A tyrosine in a loop is the landmark of this site on the target, a response regulator. It lies just past a helix that presents a phenylalanine, a methionine and several charged side chains, and just before a short strand. The starting design was a 94-residue minibinder that laid its first and fourth helices across this surface. Every structure here, and every effect on binding, was predicted by computation and not measured.

Target sequence: MSNRALRILIADDQHFHRMQIERTLNQLNYYRIAPVHTLEELLSLVEYACDPFDLLIINGTLATHSGFDLLDFCLDNPQLGHALIYDSQRFPPIPSSLRHRIQASRAELPDSEAIRRLMQQIDPPVFRTSRSGGIQWLPELQHGGWRASAN

Starting binder: PSAAEELYRRGYRIWQRAQDILEEMEEVEDDPEAYDRLHAELEETMAEVAGDDAAARAFLEELEGRKGASADELRAIFLKAKNAFFDRVLELDQ

Modelled complex:
Amino acid sequence: MSNRALRILIADDQHFHRMQIERTLNQLNYYRIAPVHTLEELLSLVEYACDPFDLLIINGTLATHSGFDLLDFCLDNPQLGHALIYDSQRFPPIPSSLRHRIQASRAELPDSEAIRRLMQQIDPPVFRTSRSGGIQWLPELQHGGWRASAN
Amino acid sequence: PSAAEELYRRGYRIWQRAQDILEEMEEVEDDPEAYDRLHAELEETMAEVAGDDAAARAFLEELEGRKGASADELRAIFLKAKNAFFDRVLELDQ
Repeated sequence: MSNRALRILIADDQHFHRMQIERTLNQLNYYRIAPVHTLEELLSLVEYACDPFDLLIINGTLATHSGFDLLDFCLDNPQLGHALIYDSQRFPPIPSSLRHRIQASRAELPDSEAIRRLMQQIDPPVFRTSRSGGIQWLPELQHGGWRASAN
Repeated sequence: PSAAEELYRRGYRIWQRAQDILEEMEEVEDDPEAYDRLHAELEETMAEVAGDDAAARAFLEELEGRKGASADELRAIFLKAKNAFFDRVLELDQ
């Protein structure tokens, strides 16, 4: 199923933050979740992944003292479909033209409603007209209907 | 490290391995021999922590009673049990 196939990264140095986000995603029936707790783990996992990740949920403070441009990483990386950066008080506002891929929040941790809204935007319902012969998809509404490298 | 951290680190690896087995079961649901082997492997995996983890013990009991269950049915039960494990870790952190 397409929504169960979504691959989600959660990056936060606090395991209780990652658990709360994962628990919410599990309740929404998303379970292909890879938690990472350091920027180095995130970079390695994304660089060497055989398949792209559909969503990165990341605590912006992971990049605070590294000189790493987290926004540029999320925008230019073809291995990442979408990103939510929370606890992001030092990041500039996301331009409206990029908000379909990147969202930012000042919240120290996204709550259940924020995660639900995020998943509705990334994984909108698709219409199916028949089970026997055809699956009707709305490709422009699923993440990355494009084949062109965005980076 | 706290008792909550130790429970999380020790248990989460096993729950992640179980999740990998379930994903593999979804891929081979039309191969009964492979499916049954993975079902048995899932049981063995949960048994490794069932002595110390009530959520794992409950899930193992469901597995043993549901030898012919679909991958969708098992996944729903699994996610509920995994969240019970998370709830236990959070209780210990208080």

The binder's first helix ran from target Phe16 and His15, past Glu22, to the landmark, Tyr31. Its fourth helix ran back from target Arg4 and Tyr31, over Asn26 and Arg23, to Met19 and Phe16. A script chose edits to the binder, and each round was compared with the incumbent, the best design up to that point.

Round 1 tried Tyr12Trp, which ranked far worse. The binder's tyrosine had hydrogen-bonded to target Glu22 while resting against that residue and Pro35. With tryptophan, the binder could not be placed reliably. Tryptophan is aromatic too, but it is bulkier and has no hydroxyl, so it probably could not reproduce that combination of fit and hydrogen bond.

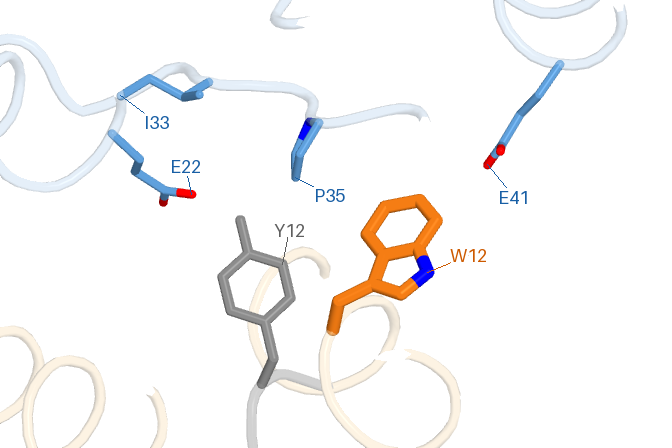
Tyr12Trp near target Glu22, Ile33, Pro35 and Glu41, with the old side chain gray, the new one orange and target residues blue. The close-ups each come from a single predicted structure, whose polar contacts are dashed; the text goes by what most predictions agree on, which may be fewer bonds.

In round 2, Lys67Pro with Asp93Asn was predicted to bind more tightly, and the pair became part of the incumbent. Binder position 67 lay in a loop with no stable target contact before or after. Position 93 touched target Phe16 as either residue, and a neutral amide may suit that ring better than a carboxylate. Neither edit was isolated, and the contacts explain little: binder Asn83 actually lost its hold on target Arg23.

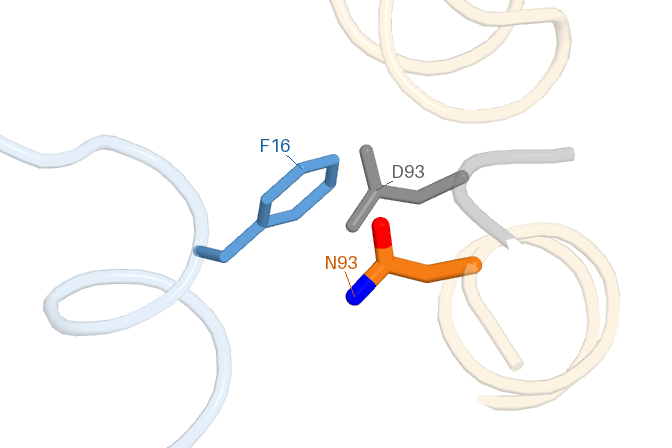
Asp93Asn beside target Phe16.

Round 3 combined Tyr12Ile and Gln19Asp and was predicted to be severely damaging. No dependable arrangement of the complex emerged. Isoleucine cannot make the binder tyrosine's hydrogen bond to target Glu22. Binder Gln19 had hydrogen-bonded to the backbone of target Tyr31 and Ile33, and aspartate is shorter and lacks a side-chain donor. Either loss could have been responsible.

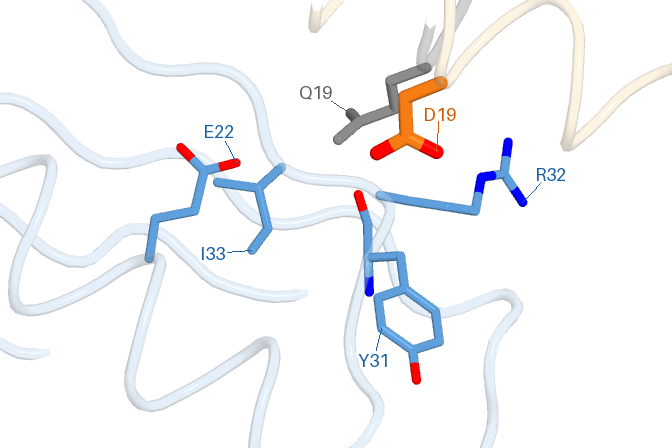
Gln19Asp with target Glu22, Tyr31, Arg32 and Ile33.

Tyr12Ser and Glu26Gln, in round 4, ranked far below the incumbent. Serine keeps a hydroxyl but holds it much closer to the backbone, probably out of reach of target Glu22. Binder Glu26 had hydrogen-bonded to target Tyr31 and formed a salt bridge with Arg32, a charge pairing that glutamine cannot supply. The variant's position on the target was too uncertain to read new contacts.

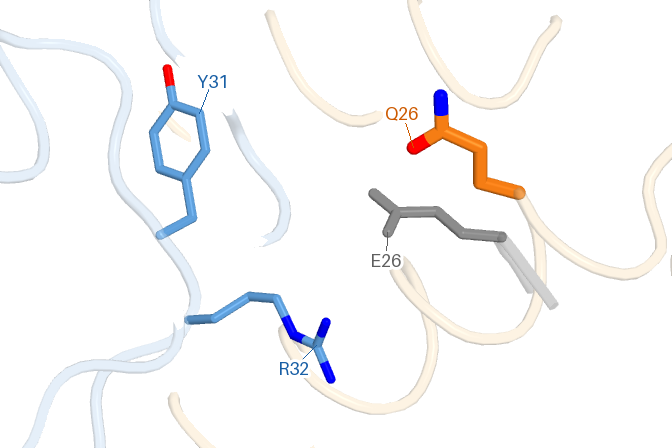
Glu26Gln next to target Tyr31 and Arg32.

Round 5 brought Glu23Ala and Asp87Asn, together computed to be highly unfavorable. Binder Glu23 had lain against target Tyr31 and Arg32, while binder Asp87 had paired with target Arg23. The edits trimmed a side chain on one helix and neutralized a salt-bridge partner on the other. With no trustworthy model of the complex, their effects could not be separated.

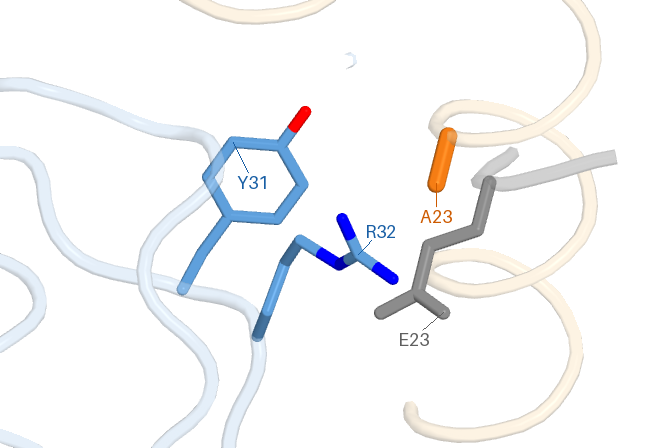
Glu23Ala facing target Tyr31 and Arg32.

With Gln16Tyr and Leu90Thr, round 6 was predicted to bind more weakly. Binder Gln16 had only grazed the target, and the tyrosine settled against target Ala34 and Pro35. However, binder Leu90 had covered target Met19, Gln20 and Arg23, whereas the smaller, more polar threonine only brushed the surface. The binder shifted, and its Glu26 let go of target Tyr31. The new ring contact apparently did not repay these losses.

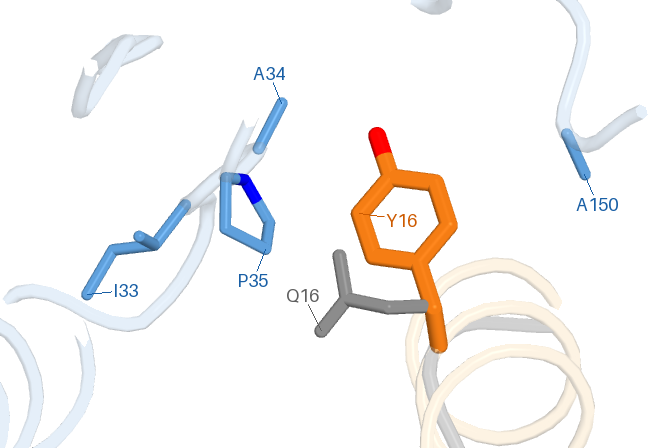
Gln16Tyr near target Ile33, Ala34 and Pro35, with the old binder laid onto the new pose.

Round 7 paired Tyr12Ile with Phe86Trp and ranked much worse, with no reliable placement. Binder Phe86 had sat against target Met19, Glu22 and Arg23, where tryptophan may have been too large. But isoleucine again removed the hydrogen bond from binder position 12 to target Glu22, so this round says little about tryptophan itself.

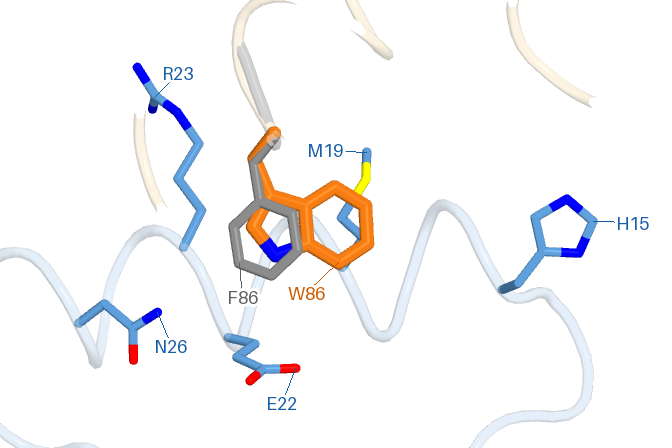
Phe86Trp among target Met19, Glu22, Arg23 and Asn26, with the variant laid onto the earlier design's pose.

Round 8, Gln16Leu plus Gln19Met, was predicted to be very damaging and left the docking unresolved. Binder Gln16 had little contact to lose. Binder Gln19, though, had reached the backbone of target Tyr31 and Ile33, and methionine offers similar length without the amide. Covering polar backbone groups without a hydrogen-bond partner is generally costly, which makes Gln19Met the likelier cause.

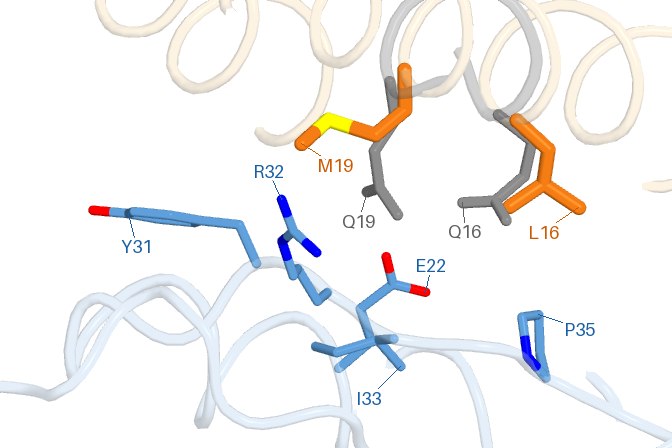
Gln19Met and Gln16Leu near target Glu22, Tyr31, Arg32, Ile33 and Pro35.

Round 9 tested Ala54Pro, which ranked better and was carried forward. This position in the binder's third helix made no lasting target contact as either residue. Elsewhere, binder Asn83 regained its contact and backbone hydrogen bond with target Arg23, while binder Gln19 lost its bond to target Ile33. Proline restricts the backbone and may have adjusted the fold, but the contacts do not establish a cause.

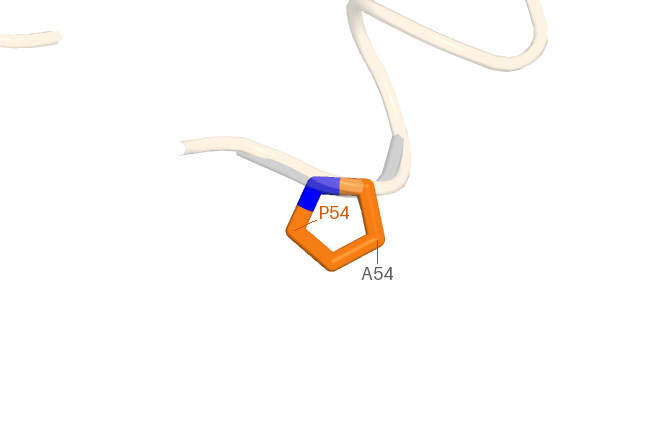
Ala54Pro, with no target residue close enough to be drawn.

Arg9Met and Phe86His followed in round 10 and were predicted to bind far more weakly. Binder Arg9 had only skimmed target His15, and methionine made no steady contact. Histidine kept target Met19 but lost the phenylalanine's contacts with Glu22 and Arg23. Binder Tyr12 also came off target Glu22, and binder Glu23 off Tyr31, although binder Glu27 gained a salt bridge to Arg32. A polar ring plausibly suited this spot poorly.

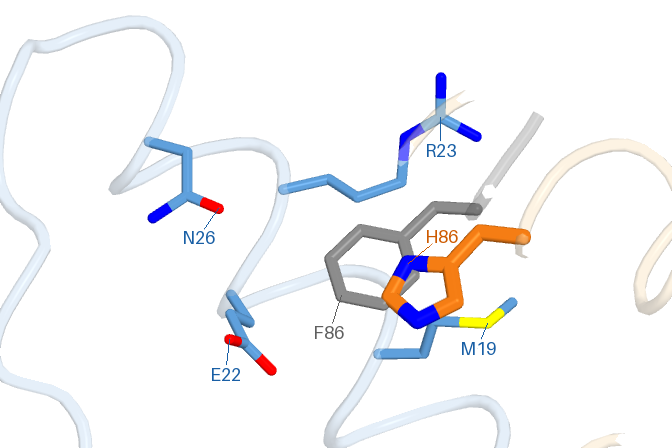
Phe86His against target Met19, Glu22, Arg23 and Asn26.

In round 11, Arg75Phe with Lys82Gln was computed to be strongly unfavorable. Binder Arg75 had touched target Tyr31 and Arg4, despite sharing the latter's charge, and binder Lys82 had formed a salt bridge with target Glu22. The binder adopted a different pose in which neither replacement held a steady contact. Any benefit from removing the like-charge pairing was not apparent.

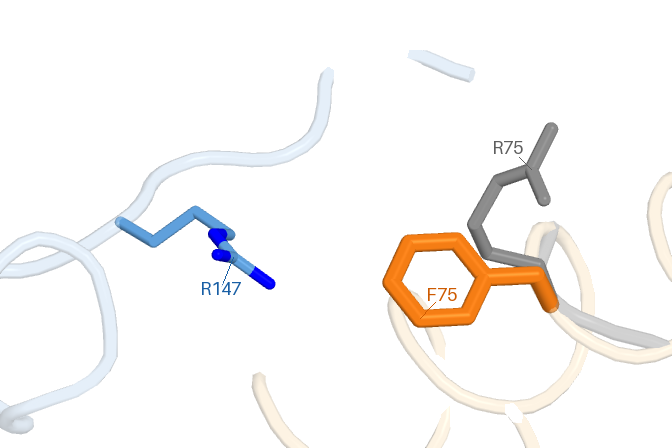
Arg75Phe near target Arg147, with the old binder laid onto the new pose.

Round 12 made Glu23Tyr and Lys82Asn, and the variant ranked far worse. Binder Glu23 had been resting on target Tyr31, but what the new ring did there could not be read, because the complex was too uncertain. Asparagine, short and neutral, could not replace the lysine's salt bridge to target Glu22, a loss shared with the previous round.

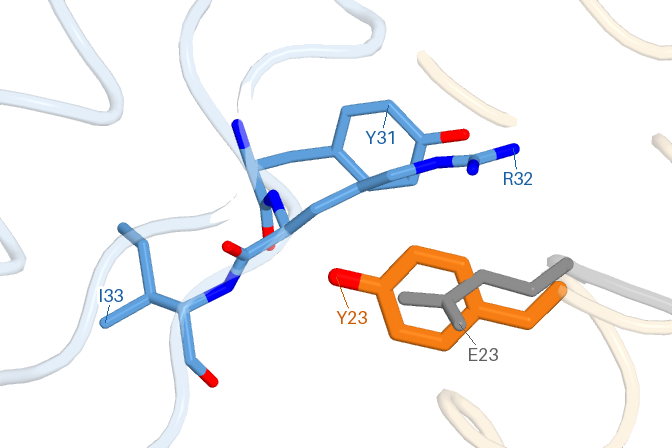
Glu23Tyr by target Tyr31, Arg32 and Ile33, with the variant laid onto the earlier design's pose.

Round 13's Gln19Arg and Phe86Asp were predicted to bind much more weakly. The arginine traded glutamine's contacts with target Tyr31 for a salt bridge to Glu22 and a backbone hydrogen bond to Ile33. The aspartate retained only target Met19 and probably fitted badly so close to the acidic Glu22. As the binder shifted, its Tyr12 left target Glu22 for Glu41, and its Tyr8 reached target Arg18. New polar contacts did not ensure a better prediction.

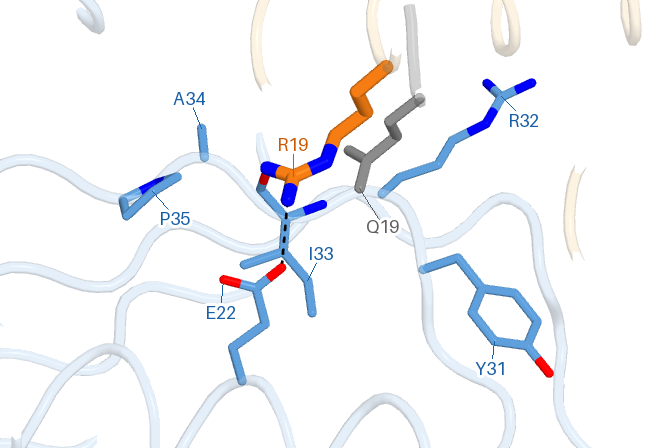
Gln19Arg with target Glu22 and the stretch from Tyr31 to Pro35.

Round 14 joined Glu23Tyr to Phe86Ile and was predicted to bind far more tightly, making it the new incumbent. Where glutamate had simply touched target Tyr31, the tyrosine lay against both Tyr31 and Arg32 and hydrogen-bonded to the Tyr31 backbone. Isoleucine kept the phenylalanine's contacts with target Met19, Glu22 and Arg23, so no ring was needed there. Binder Glu5 and Tyr8 gained hydrogen bonds to target His15 and Arg18, respectively, and binder Tyr12 reached Met19, while binder Glu26 lost its bond to Tyr31.

The smaller isoleucine may have let the helices settle closer, but neither edit can take sole credit. Since Glu23Tyr also appeared in round 12, the result does point to Lys82Asn as the likelier problem there.

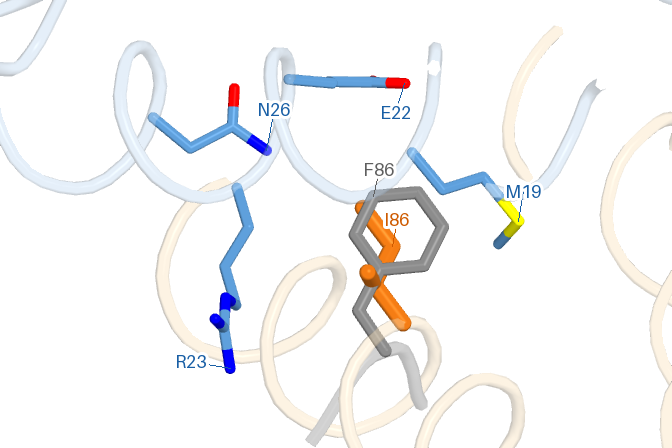
Phe86Ile against target Met19, Glu22, Arg23 and Asn26.

Tyr23Asp and Lys82Glu, in round 15, were predicted to be heavily damaging, and no credible complex was obtained. Aspartate gave up the ring that had covered target Tyr31 and Arg32, along with the reach behind its backbone hydrogen bond. Glutamate at binder position 82 put a negative charge where lysine had paired with target Glu22, presumably turning attraction into repulsion.

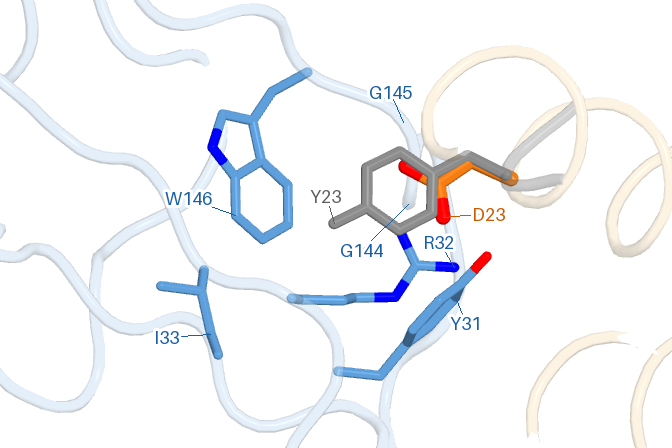
Tyr23Asp near target Tyr31, Arg32 and Ile33, with the variant laid onto the earlier design's pose.

Round 16 tried Asn93Gln alone, and it ranked far worse. Both amides touched target Phe16. Farther along the same helix, binder Phe78 lost target Tyr31, and binder Asn83 lost its hydrogen bond to the backbone of target Arg23. The extra methylene may have nudged the helix, though the contacts hardly account for so large a drop.

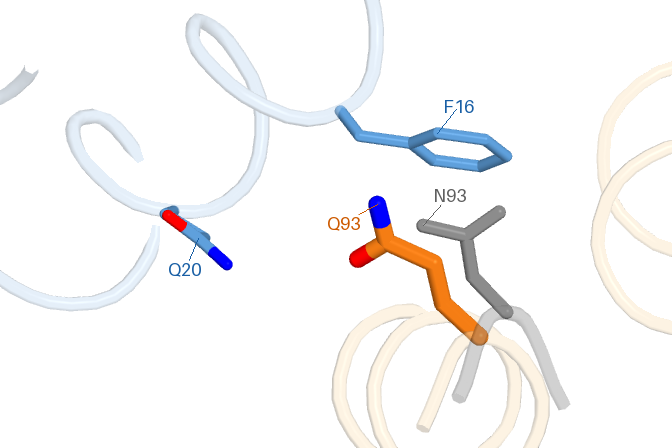
Asn93Gln beside target Phe16 and Gln20.

In round 17, Leu79Phe with Ile86Arg was computed to be very unfavorable, leaving the binder without a well-defined position. Binder Leu79 had nestled among target Asn26, Asn29 and Tyr31, where a rigid ring may not fit. Arginine replaced the binder's hydrophobic contact with target Met19 by a long, charged side chain close to target Arg23. Either could have disrupted the interface.

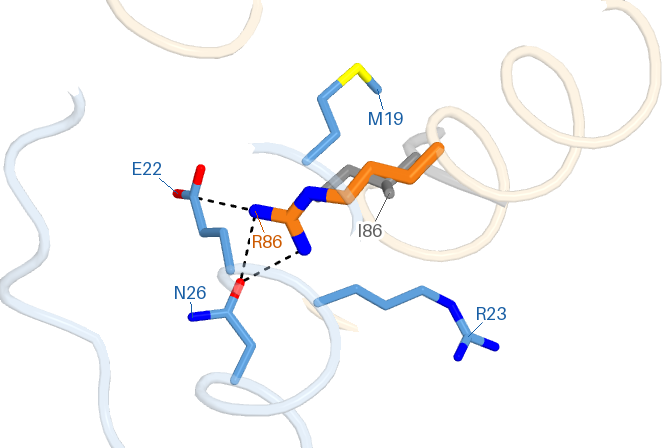
Ile86Arg among target Met19, Glu22, Arg23 and Asn26.

Round 18 introduced Phe78Glu and Leu79Met, predicted together to bind far more weakly. Binder Phe78 had leaned on target Tyr31, and glutamate made no stable contact. Methionine kept the leucine's contacts with target Asn26 and Tyr31 but not Asn29. Binder Gln19 stopped resting against target Tyr31, binder Arg75 drew away from Arg4, and binder Asn83 lost its backbone bond to Arg23. Weaker hydrophobic cover around the target's tyrosine is a plausible explanation.

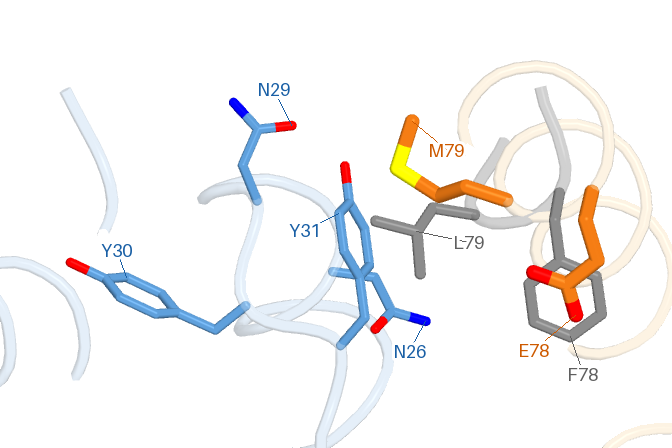
Leu79Met and Phe78Glu near target Asn26, Asn29, Tyr30 and Tyr31.

The best design overall was therefore the one from round 14, carrying Glu23Tyr, Ala54Pro, Lys67Pro, Phe86Ile and Asp93Asn. It ranked far better than the starting design, and its interface was predicted with confidence.

Final binder: PSAAEELYRRGYRIWQRAQDILYEMEEVEDDPEAYDRLHAELEETMAEVAGDDPAARAFLEELEGRPGASADELRAIFLKAKNAFIDRVLELNQ

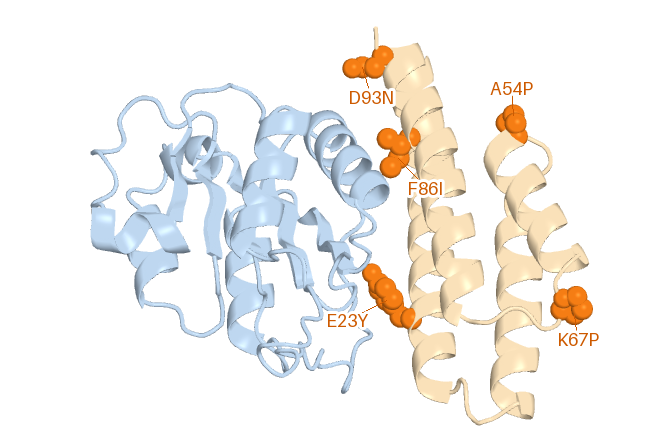
The whole final complex, with the target pale blue, the binder pale orange and side chains that differ from the start as orange spheres.

For this target, the predictions favor a binder that surrounds Tyr31 and engages its backbone. The best design did so with a glutamine at binder position 19 and a tyrosine at 23 for hydrogen bonds, plus Phe78 and Leu79 for hydrophobic cover. Target Glu22 was best served by a tyrosine at binder position 12 and a lysine at 82. Every variant replacing either ranked far worse, although only Tyr12Trp was tested alone.

Around target Met19 and Phe16, the predictions favor moderately sized hydrophobic side chains, namely binder Ile86, Val89 and Leu90, with asparagine over glutamine at 93. At the edges, the best design paired binder Glu26, Asp72 and Asp87 with target Arg32, Arg4 and Arg23, respectively, though none of these was tested in isolation. Its added prolines lay outside the interface and offer no clear rule.

The predictions argue against polar or charged residues at binder position 86, against removing or reversing the charge facing target Glu22, and against stripping ring contacts or hydrogen bonds from target Tyr31. Most of that advice rests on paired edits, so it is firmer for the pattern than for any one substitution.